# Substitutions in a nanobody against a BrnT family toxin

## The starting design

The starting design was a 115-residue nanobody (VHH), modeled against the strands and neighboring loops of a BrnT family toxin from Coraliomargarita sinensis.

Target sequence: MYGDYEWHEPKNTLNRKKHGIDFREAVSVFDDERVMFFHDEKHSTTEDRFYAVGRMANGEIITVRFTMRERVRIFGANKVRKHRKYYEGETAY

Starting nanobody: QVQLQESGGGLVQAGGSLRLSCAVSGITVSTAMLYWYRQAPGKQRELVAIIFIDGTIYYADSAKGRFTISRDNTKNTVYLQMDNLKPEDTAVYYCNAWRKGRSYWGQGTQVTVSS

Predicted structure:
Amino acid sequence: MYGDYEWHEPKNTLNRKKHGIDFREAVSVFDDERVMFFHDEKHSTTEDRFYAVGRMANGEIITVRFTMRERVRIFGANKVRKHRKYYEGETAY
Amino acid sequence: QVQLQESGGGLVQAGGSLRLSCAVSGITVSTAMLYWYRQAPGKQRELVAIIFIDGTIYYADSAKGRFTISRDNTKNTVYLQMDNLKPEDTAVYYCNAWRKGRSYWGQGTQVTVSS
Repeated sequence: MYGDYEWHEPKNTLNRKKHGIDFREAVSVFDDERVMFFHDEKHSTTEDRFYAVGRMANGEIITVRFTMRERVRIFGANKVRKHRKYYEGETAY
Repeated sequence: QVQLQESGGGLVQAGGSLRLSCAVSGITVSTAMLYWYRQAPGKQRELVAIIFIDGTIYYADSAKGRFTISRDNTKNTVYLQMDNLKPEDTAVYYCNAWRKGRSYWGQGTQVTVSS
């Protein structure tokens, strides 16, 4: 457990190896006042999945994939060019 | 200090309606992800509905078509309108907020649906 977030640590290890992003750092996206949220209908078959698009504390714009349990359960974090474009176009407020 | 206070629960006959309210203080509802969980005796907590920060709404399958989540930014209040209630909806309903990596929980309000 990490604060009010949770994840399976092997998933975090794989995410660091594959994408260079640690979930401990990725969750800073939820602190971004301009964070955007989406329901992932394609992958919501047995359990609803969501993703957040926002800026990490290090300044990079990333996509954080999560489910809603008692805590926010993180299962992926990576850069997605299309989502970054959404964020940059939608943050004009 | 962030506080969430639910009201509107009670006893209702099957087929009836209830409107739950959640008065929020300490944060502005438009800056938070707001959601309702419910928990029946002997069961795991179940997500019912979410309003995300950007206003996007999600409903669990058990709630679709019968429940409506909404927020009133001027009253800083979140609502759950529950229609066509069934005995299976009997549970404690919790209003919840998520903001900046912190979760906030109400104490819950009991909803009991009699057959």

Residues are numbered sequentially along each chain, not by an antibody scheme. Every complex described here was computed, and every binding outcome is a prediction drawn from those models rather than a measurement.

The nanobody's CDR2 covered a largely aromatic patch: Ile50, Phe52 and Ile53 together met target Val35, Phe37, Phe50 and Phe66, while binder Tyr58 hydrogen-bonded to target Asp48. In CDR1, Met33 and Tyr35 rested on target Met68, and framework Tyr37 bonded to the backbone of target Arg69. In CDR3, Trp98 lay against target Asp4, Tyr5 and Val72, Ser103 hydrogen-bonded to that same aspartate, and Lys100 formed a salt bridge with target Glu33.

Each step changed the working design, meaning the best nanobody so far, and was judged against it.

## Step 1: W98F/R102S

Both substitutions fell in CDR3, where Trp98 lay against target Asp4, Tyr5 and Val72, and Arg102 only grazed target Asp4. The pair was predicted to improve binding and was kept.

Phe98 reached the same partners as the tryptophan, and Ser102 remained peripheral. A smaller aromatic ring may have fitted this spot more comfortably, although the step did not separate the two substitutions.

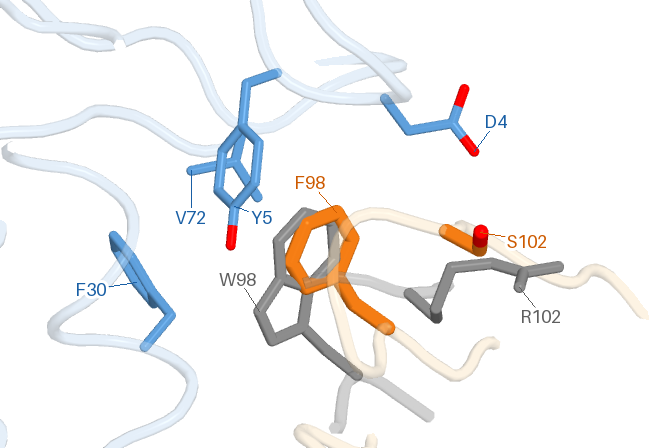
W98F/R102S near target Asp4, Tyr5, Phe30 and Val72, with old side chains in gray, new ones in orange and target residues in blue. Each close-up shows one of several predicted models, with close polar atoms joined by dashes; the description keeps to bonds found in a majority of the models.

## Step 2: S103K

Ser103 of CDR3 touched target Asp4 and hydrogen-bonded to it through the binder's backbone. Lysine here was predicted to be advantageous, and it joined the working design.

Lys103 preserved those contacts and added a hydrogen bond to the backbone of target Glu70, which also gained a salt bridge with framework Arg45. A long, positive side chain probably suited a position between acidic residues on two target loops.

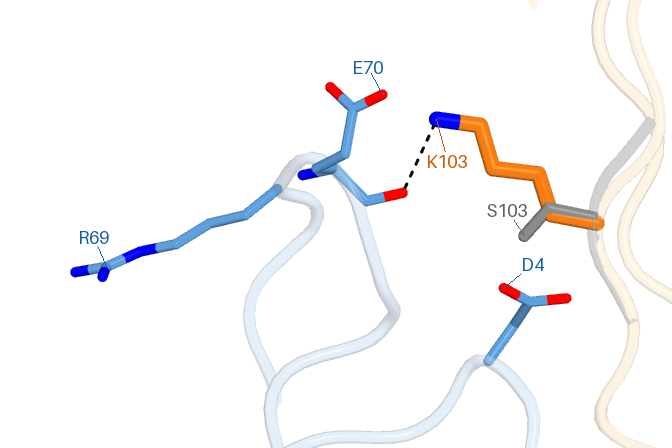
S103K beside target Asp4, Arg69 and Glu70.

## Step 3: M33Y

In CDR1, Met33 leaned on target Phe37 and Met68. With tyrosine in its place, the nanobody was predicted to bind far worse, so methionine stayed.

The variant could not be placed reliably on the target, leaving no contacts to interpret. Among the neighbors it had in this design, a rigid ring may have been harder to accommodate than a flexible chain.

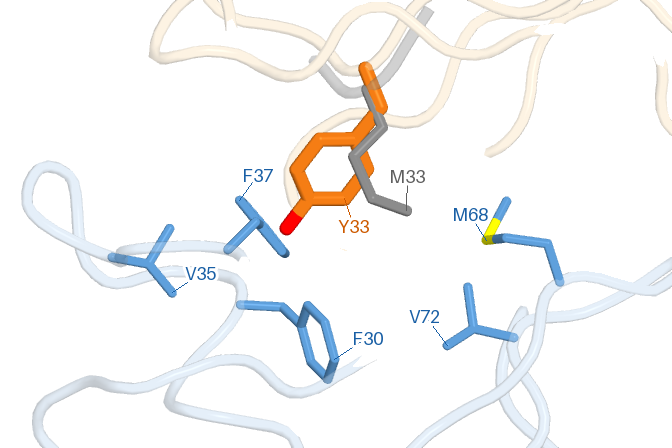
M33Y with target Phe30, Val35, Phe37, Met68 and Val72.

## Step 4: Y35L/Y58H

Tyr35 in CDR1 rested on target Met68, while Tyr58 in CDR2 contacted target His39, Asp48 and Phe50. Replacing them with leucine and histidine was predicted to be helpful, and both were carried forward.

Leu35 only brushed target Met68. His58 retained the hydrogen bond to target Asp48 and the packing against His39 and Phe50. In CDR3, Lys103 settled against target Glu70 and Arg71, and Phe98 drew away from target Asp4. The smaller side chains may have let the nanobody seat itself differently, but neither can be credited alone.

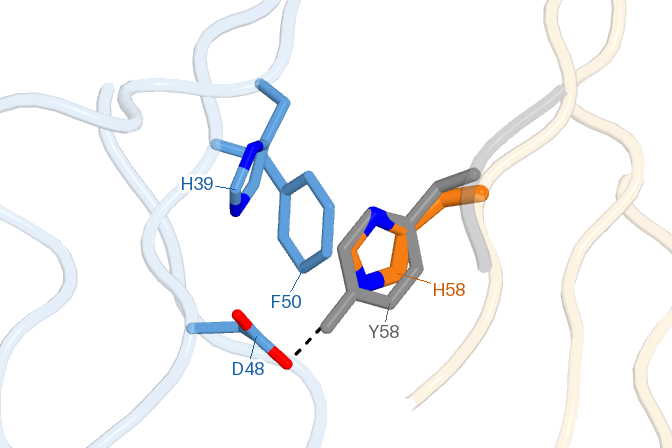
Y58H next to target His39, Asp48 and Phe50.

## Step 5: M33L/K103Y

Binder Met33 now touched target Phe30, Phe37 and Met68, and binder Lys103 lay along target Asp4, Glu70 and Arg71. The double substitution was predicted to impair binding and was dropped.

Leu33 no longer reached target Phe30. Tyr103 added contacts with target Met68 and Val72, but the salt bridge between binder Arg45 and target Glu70 disappeared. Either loss could have outweighed the extra packing.

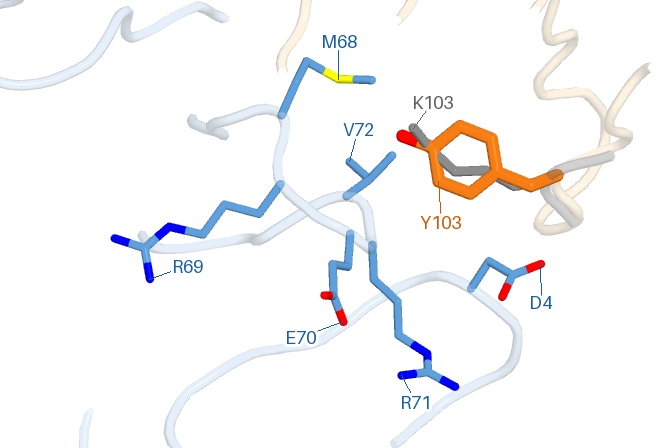
K103Y among target Asp4, Met68, Arg69, Glu70, Arg71 and Val72.

## Step 6: I50R

The nanobody's Ile50, in CDR2, sat against the target's Phe50. Arginine was predicted to be severely damaging and was not adopted.

No trustworthy arrangement of the complex emerged. A plausible reason is that a long, charged side chain fitted poorly beside a nonpolar patch, where it would have to shed water with little compensation.

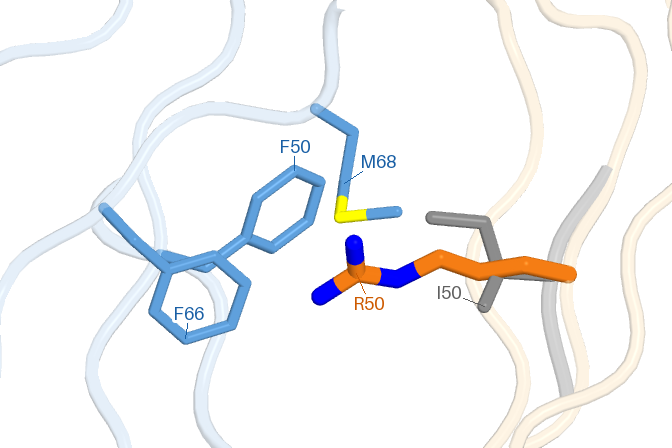
I50R laid onto the earlier design's pose, near target Phe50, Phe66 and Met68.

## Step 7: L35F/F98L

Leu35 in CDR1 made only light contact with target Met68, and Phe98 in CDR3 pressed on target Tyr5 and Val72. Swapping their residue types was predicted to be very harmful, and the working design stood.

Phe35 packed against target Met68, but binder Met33 lost its contact there. Leu98 merely skimmed target Asp4 and Val72, and the backbone hydrogen bond between binder Gly101 and target Asp4 was lost. Both loops appeared disturbed, so either substitution could have been responsible.

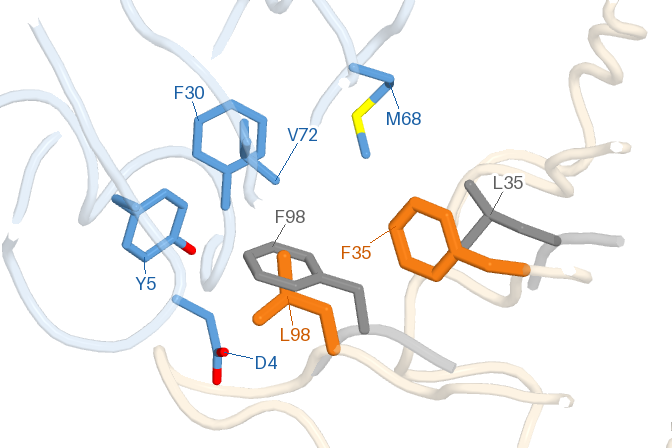
L35F/F98L with target Asp4, Tyr5, Phe30, Met68 and Val72.

## Step 8: L35F

This step changed only binder Leu35, at the edge of target Met68. The variant was predicted to bind much worse and was discarded.

It had no dependable placement on the target. L35F was therefore sufficient for a large predicted loss, leaving the effect of F98L unresolved. Bulk alone is an incomplete explanation, since earlier designs had accommodated tyrosine here.

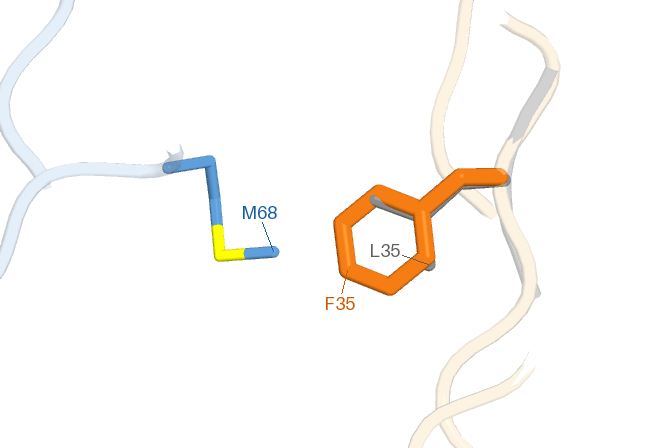
L35F superimposed on the earlier design's pose, beside target Met68.

## Step 9: G101N

Gly101 in CDR3 shared a backbone-to-backbone hydrogen bond with target Asp4. Asparagine was predicted to impair binding greatly, so glycine remained.

Asn101 kept the bond and added packing against target Tyr5, so the contacts did not explain the result. Glycine can adopt backbone angles that strain other residues, and the loop may have depended on that freedom.

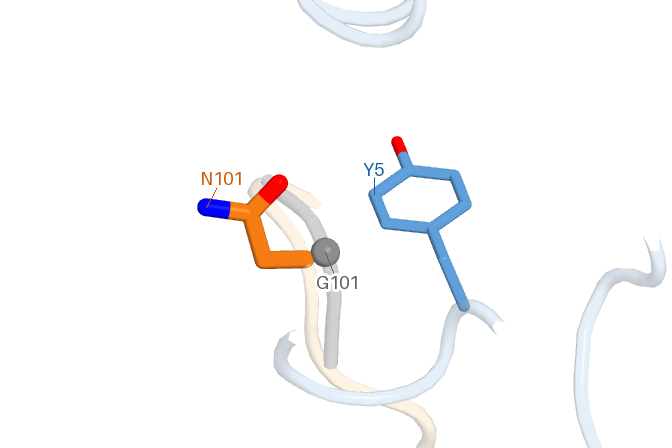
G101N beside target Tyr5.

## Step 10: I50F

Binder Ile50, in contact with target Phe50, was exchanged for phenylalanine. This was predicted to be highly damaging, and isoleucine was retained.

Modeling yielded no convincing complex. Because a nonpolar ring fared poorly, as arginine had, the constraint here probably involved size or shape and not charge alone.

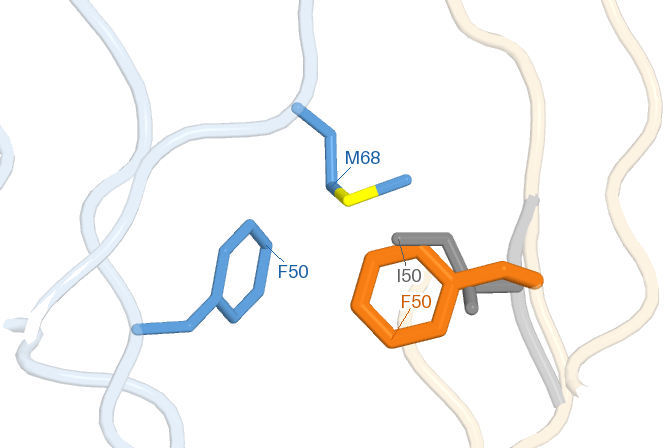
I50F placed on the earlier design's pose, near target Phe50 and Met68.

## Step 11: S102R

Ser102 in CDR3, which scarcely reached target Asp4, was returned to its original arginine. The reversal was predicted to be tolerated, with essentially no change, and the working design kept serine.

Arg102 made only glancing contact with target Gly3 and Asp4. This indifference suggests that W98F supplied the gain in step 1, although the surrounding sequence had since changed.

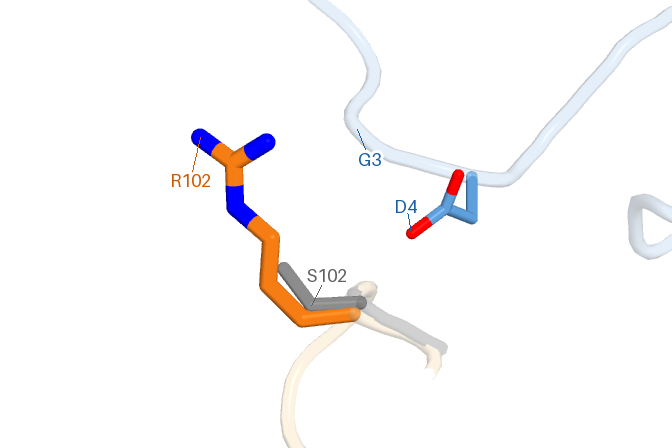
S102R near target Gly3 and Asp4.

## Step 12: G101R

Arginine replaced binder Gly101, the backbone partner of target Asp4. Binding was predicted to be far worse, and the substitution was rejected.

Arg101 touched target Tyr5 and formed a salt bridge with target Asp31, but the backbone bond vanished. In CDR2, Phe52 lost target Phe66 and Ile53 lost target Val35. Making room for the side chain may have shifted the whole nanobody, at a cost the new charge pair could not repay.

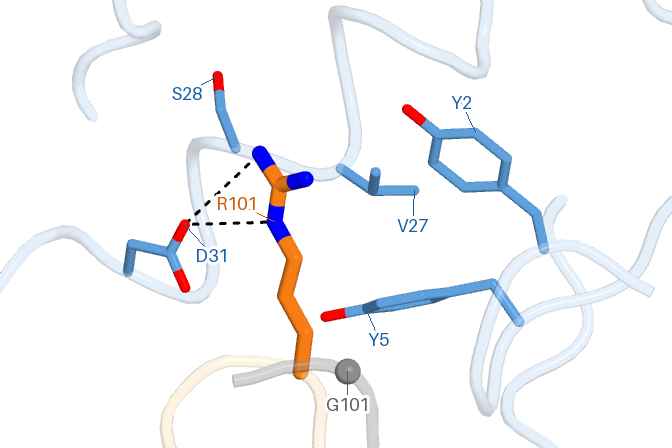
G101R with target Tyr2, Tyr5, Val27, Ser28 and Asp31.

## Step 13: F98Y/G101L

Within CDR3, Phe98 contacted target Tyr5 and Val72, and Gly101 bonded to target Asp4. Changing both was predicted to be strongly harmful, and neither change was kept.

The position of this variant on the target was too uncertain to read. Losing glycine could have been enough, so the effect of the added hydroxyl at position 98 remained unknown.

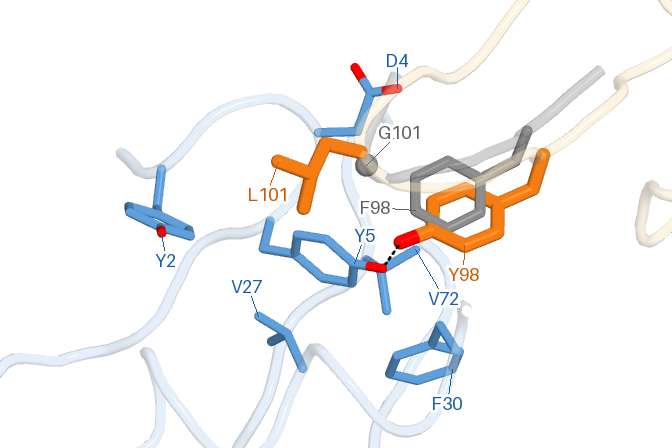
F98Y/G101L with target Tyr2, Asp4, Tyr5, Val27, Phe30 and Val72.

## Step 14: F98L/G101L

Leucine replaced both binder Phe98, against target Tyr5 and Val72, and binder Gly101, beside target Asp4. The combination was predicted to impair binding severely and was set aside.

Leu101 maintained the backbone bond and met target Tyr2 and Tyr5. However, Leu98 made only faint contacts, and binder Lys103 lost its packing against target Glu70 and Arg71. Loss of the ring, of glycine's flexibility, or of both may have loosened CDR3.

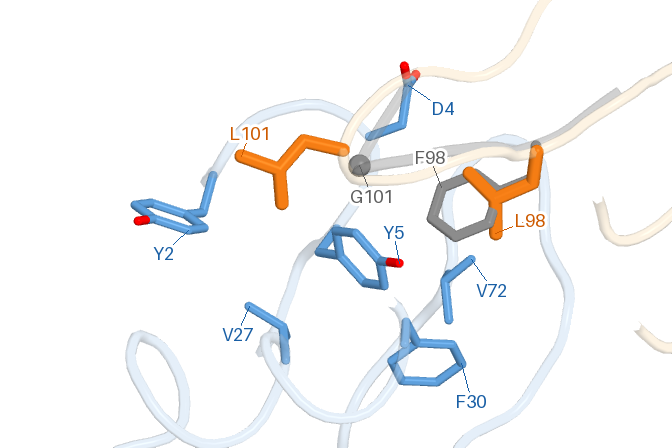
F98L/G101L near target Tyr2, Asp4, Tyr5, Val27, Phe30 and Val72.

## Step 15: M33Y

Met33 in CDR1, touching target Phe30, Phe37 and Met68, was again changed to tyrosine. This time the substitution was predicted to be advantageous, and it entered the working design.

Tyr33 packed against target Phe30 and Phe37 and hydrogen-bonded to the Phe30 backbone. Binder Ile50 moved from target Phe50 to Met68, and binder Ile53 left target Val35 and Phe37.

Only Y35L/Y58H distinguished this variant from that of step 3. Since position 35 lies close to 33, the smaller leucine probably made room for the ring, though a role for His58 was not excluded.

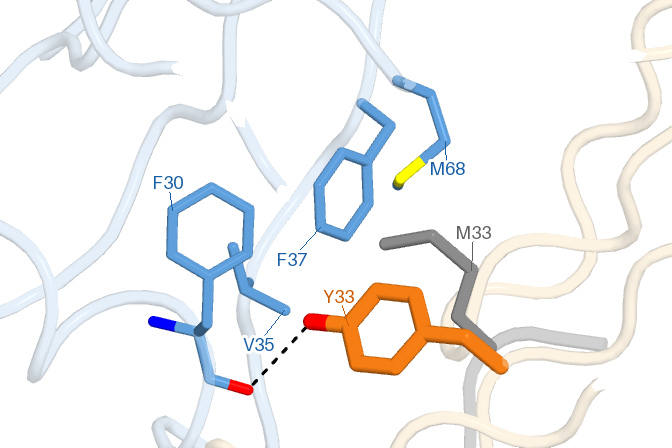
M33Y beside target Phe30, Val35, Phe37 and Met68.

## Step 16: G101D

Binder Gly101, still bonded to the backbone of target Asp4, became aspartate. The variant was predicted to bind far worse, so glycine was kept.

No reliable complex was obtained. Repulsion from target Asp4 or Asp31 may have contributed, but a need for glycine's small size or flexibility better fits all the replacements tried here.

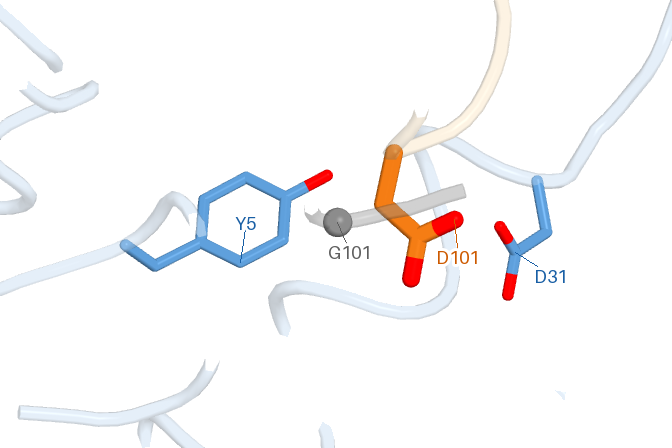
G101D near target Tyr5 and Asp31.

## The resulting design

The best design overall carried M33Y/Y35L/Y58H/W98F/R102S/S103K. It was predicted to bind far better than the starting nanobody, and its interface was modeled with confidence.

Final sequence: QVQLQESGGGLVQAGGSLRLSCAVSGITVSTAYLLWYRQAPGKQRELVAIIFIDGTIHYADSAKGRFTISRDNTKNTVYLQMDNLKPEDTAVYYCNAFRKGSKYWGQGTQVTVSS

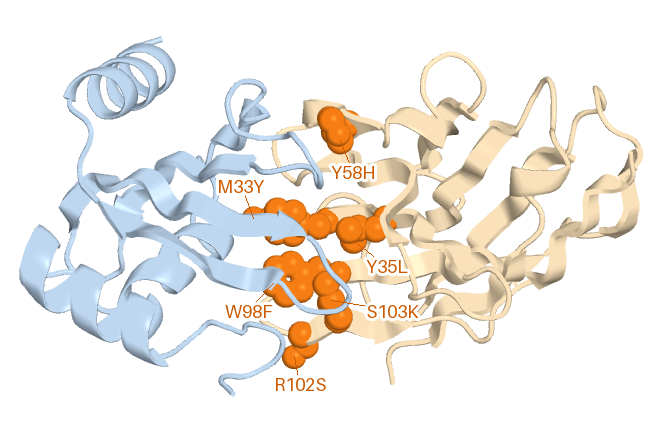
The whole final complex, with the target in pale blue, the binder in pale orange and side chains that differ from the start as orange spheres.

## What this target wants from a binder

The predictions favored closely fitted cover for the target's nonpolar surface. Binder Phe52 met target Phe37, Phe50 and Phe66, while the aliphatic Leu35, Leu47 and Ile50 of the binder gathered around target Met68. Tyrosine at binder position 33 combined ring packing with a hydrogen bond to the target backbone, but was favored only once Leu35 and His58 were present. A rejected substitution can thus deserve another look after its neighbors change.

In CDR3, the favored pattern was phenylalanine at 98 against target Tyr5 and Val72, glycine at 101 beside target Asp4, and lysine at 103 reaching target Glu70. Position 102 accepted serine or arginine. Further polar links joined binder His58 to target Asp48, binder Arg45 to target Glu70, and binder Tyr37 and Asp54 to the target backbone.

The predictions argued against replacing binder Gly101, against phenylalanine at 35, and against large side chains at 50. Leucine at 33, tyrosine at 103, and leucine or tyrosine at 98 appeared only in unfavorable pairs, so their individual effects remained open. Added contacts were a poor guide to predicted binding when they came at the expense of existing ones.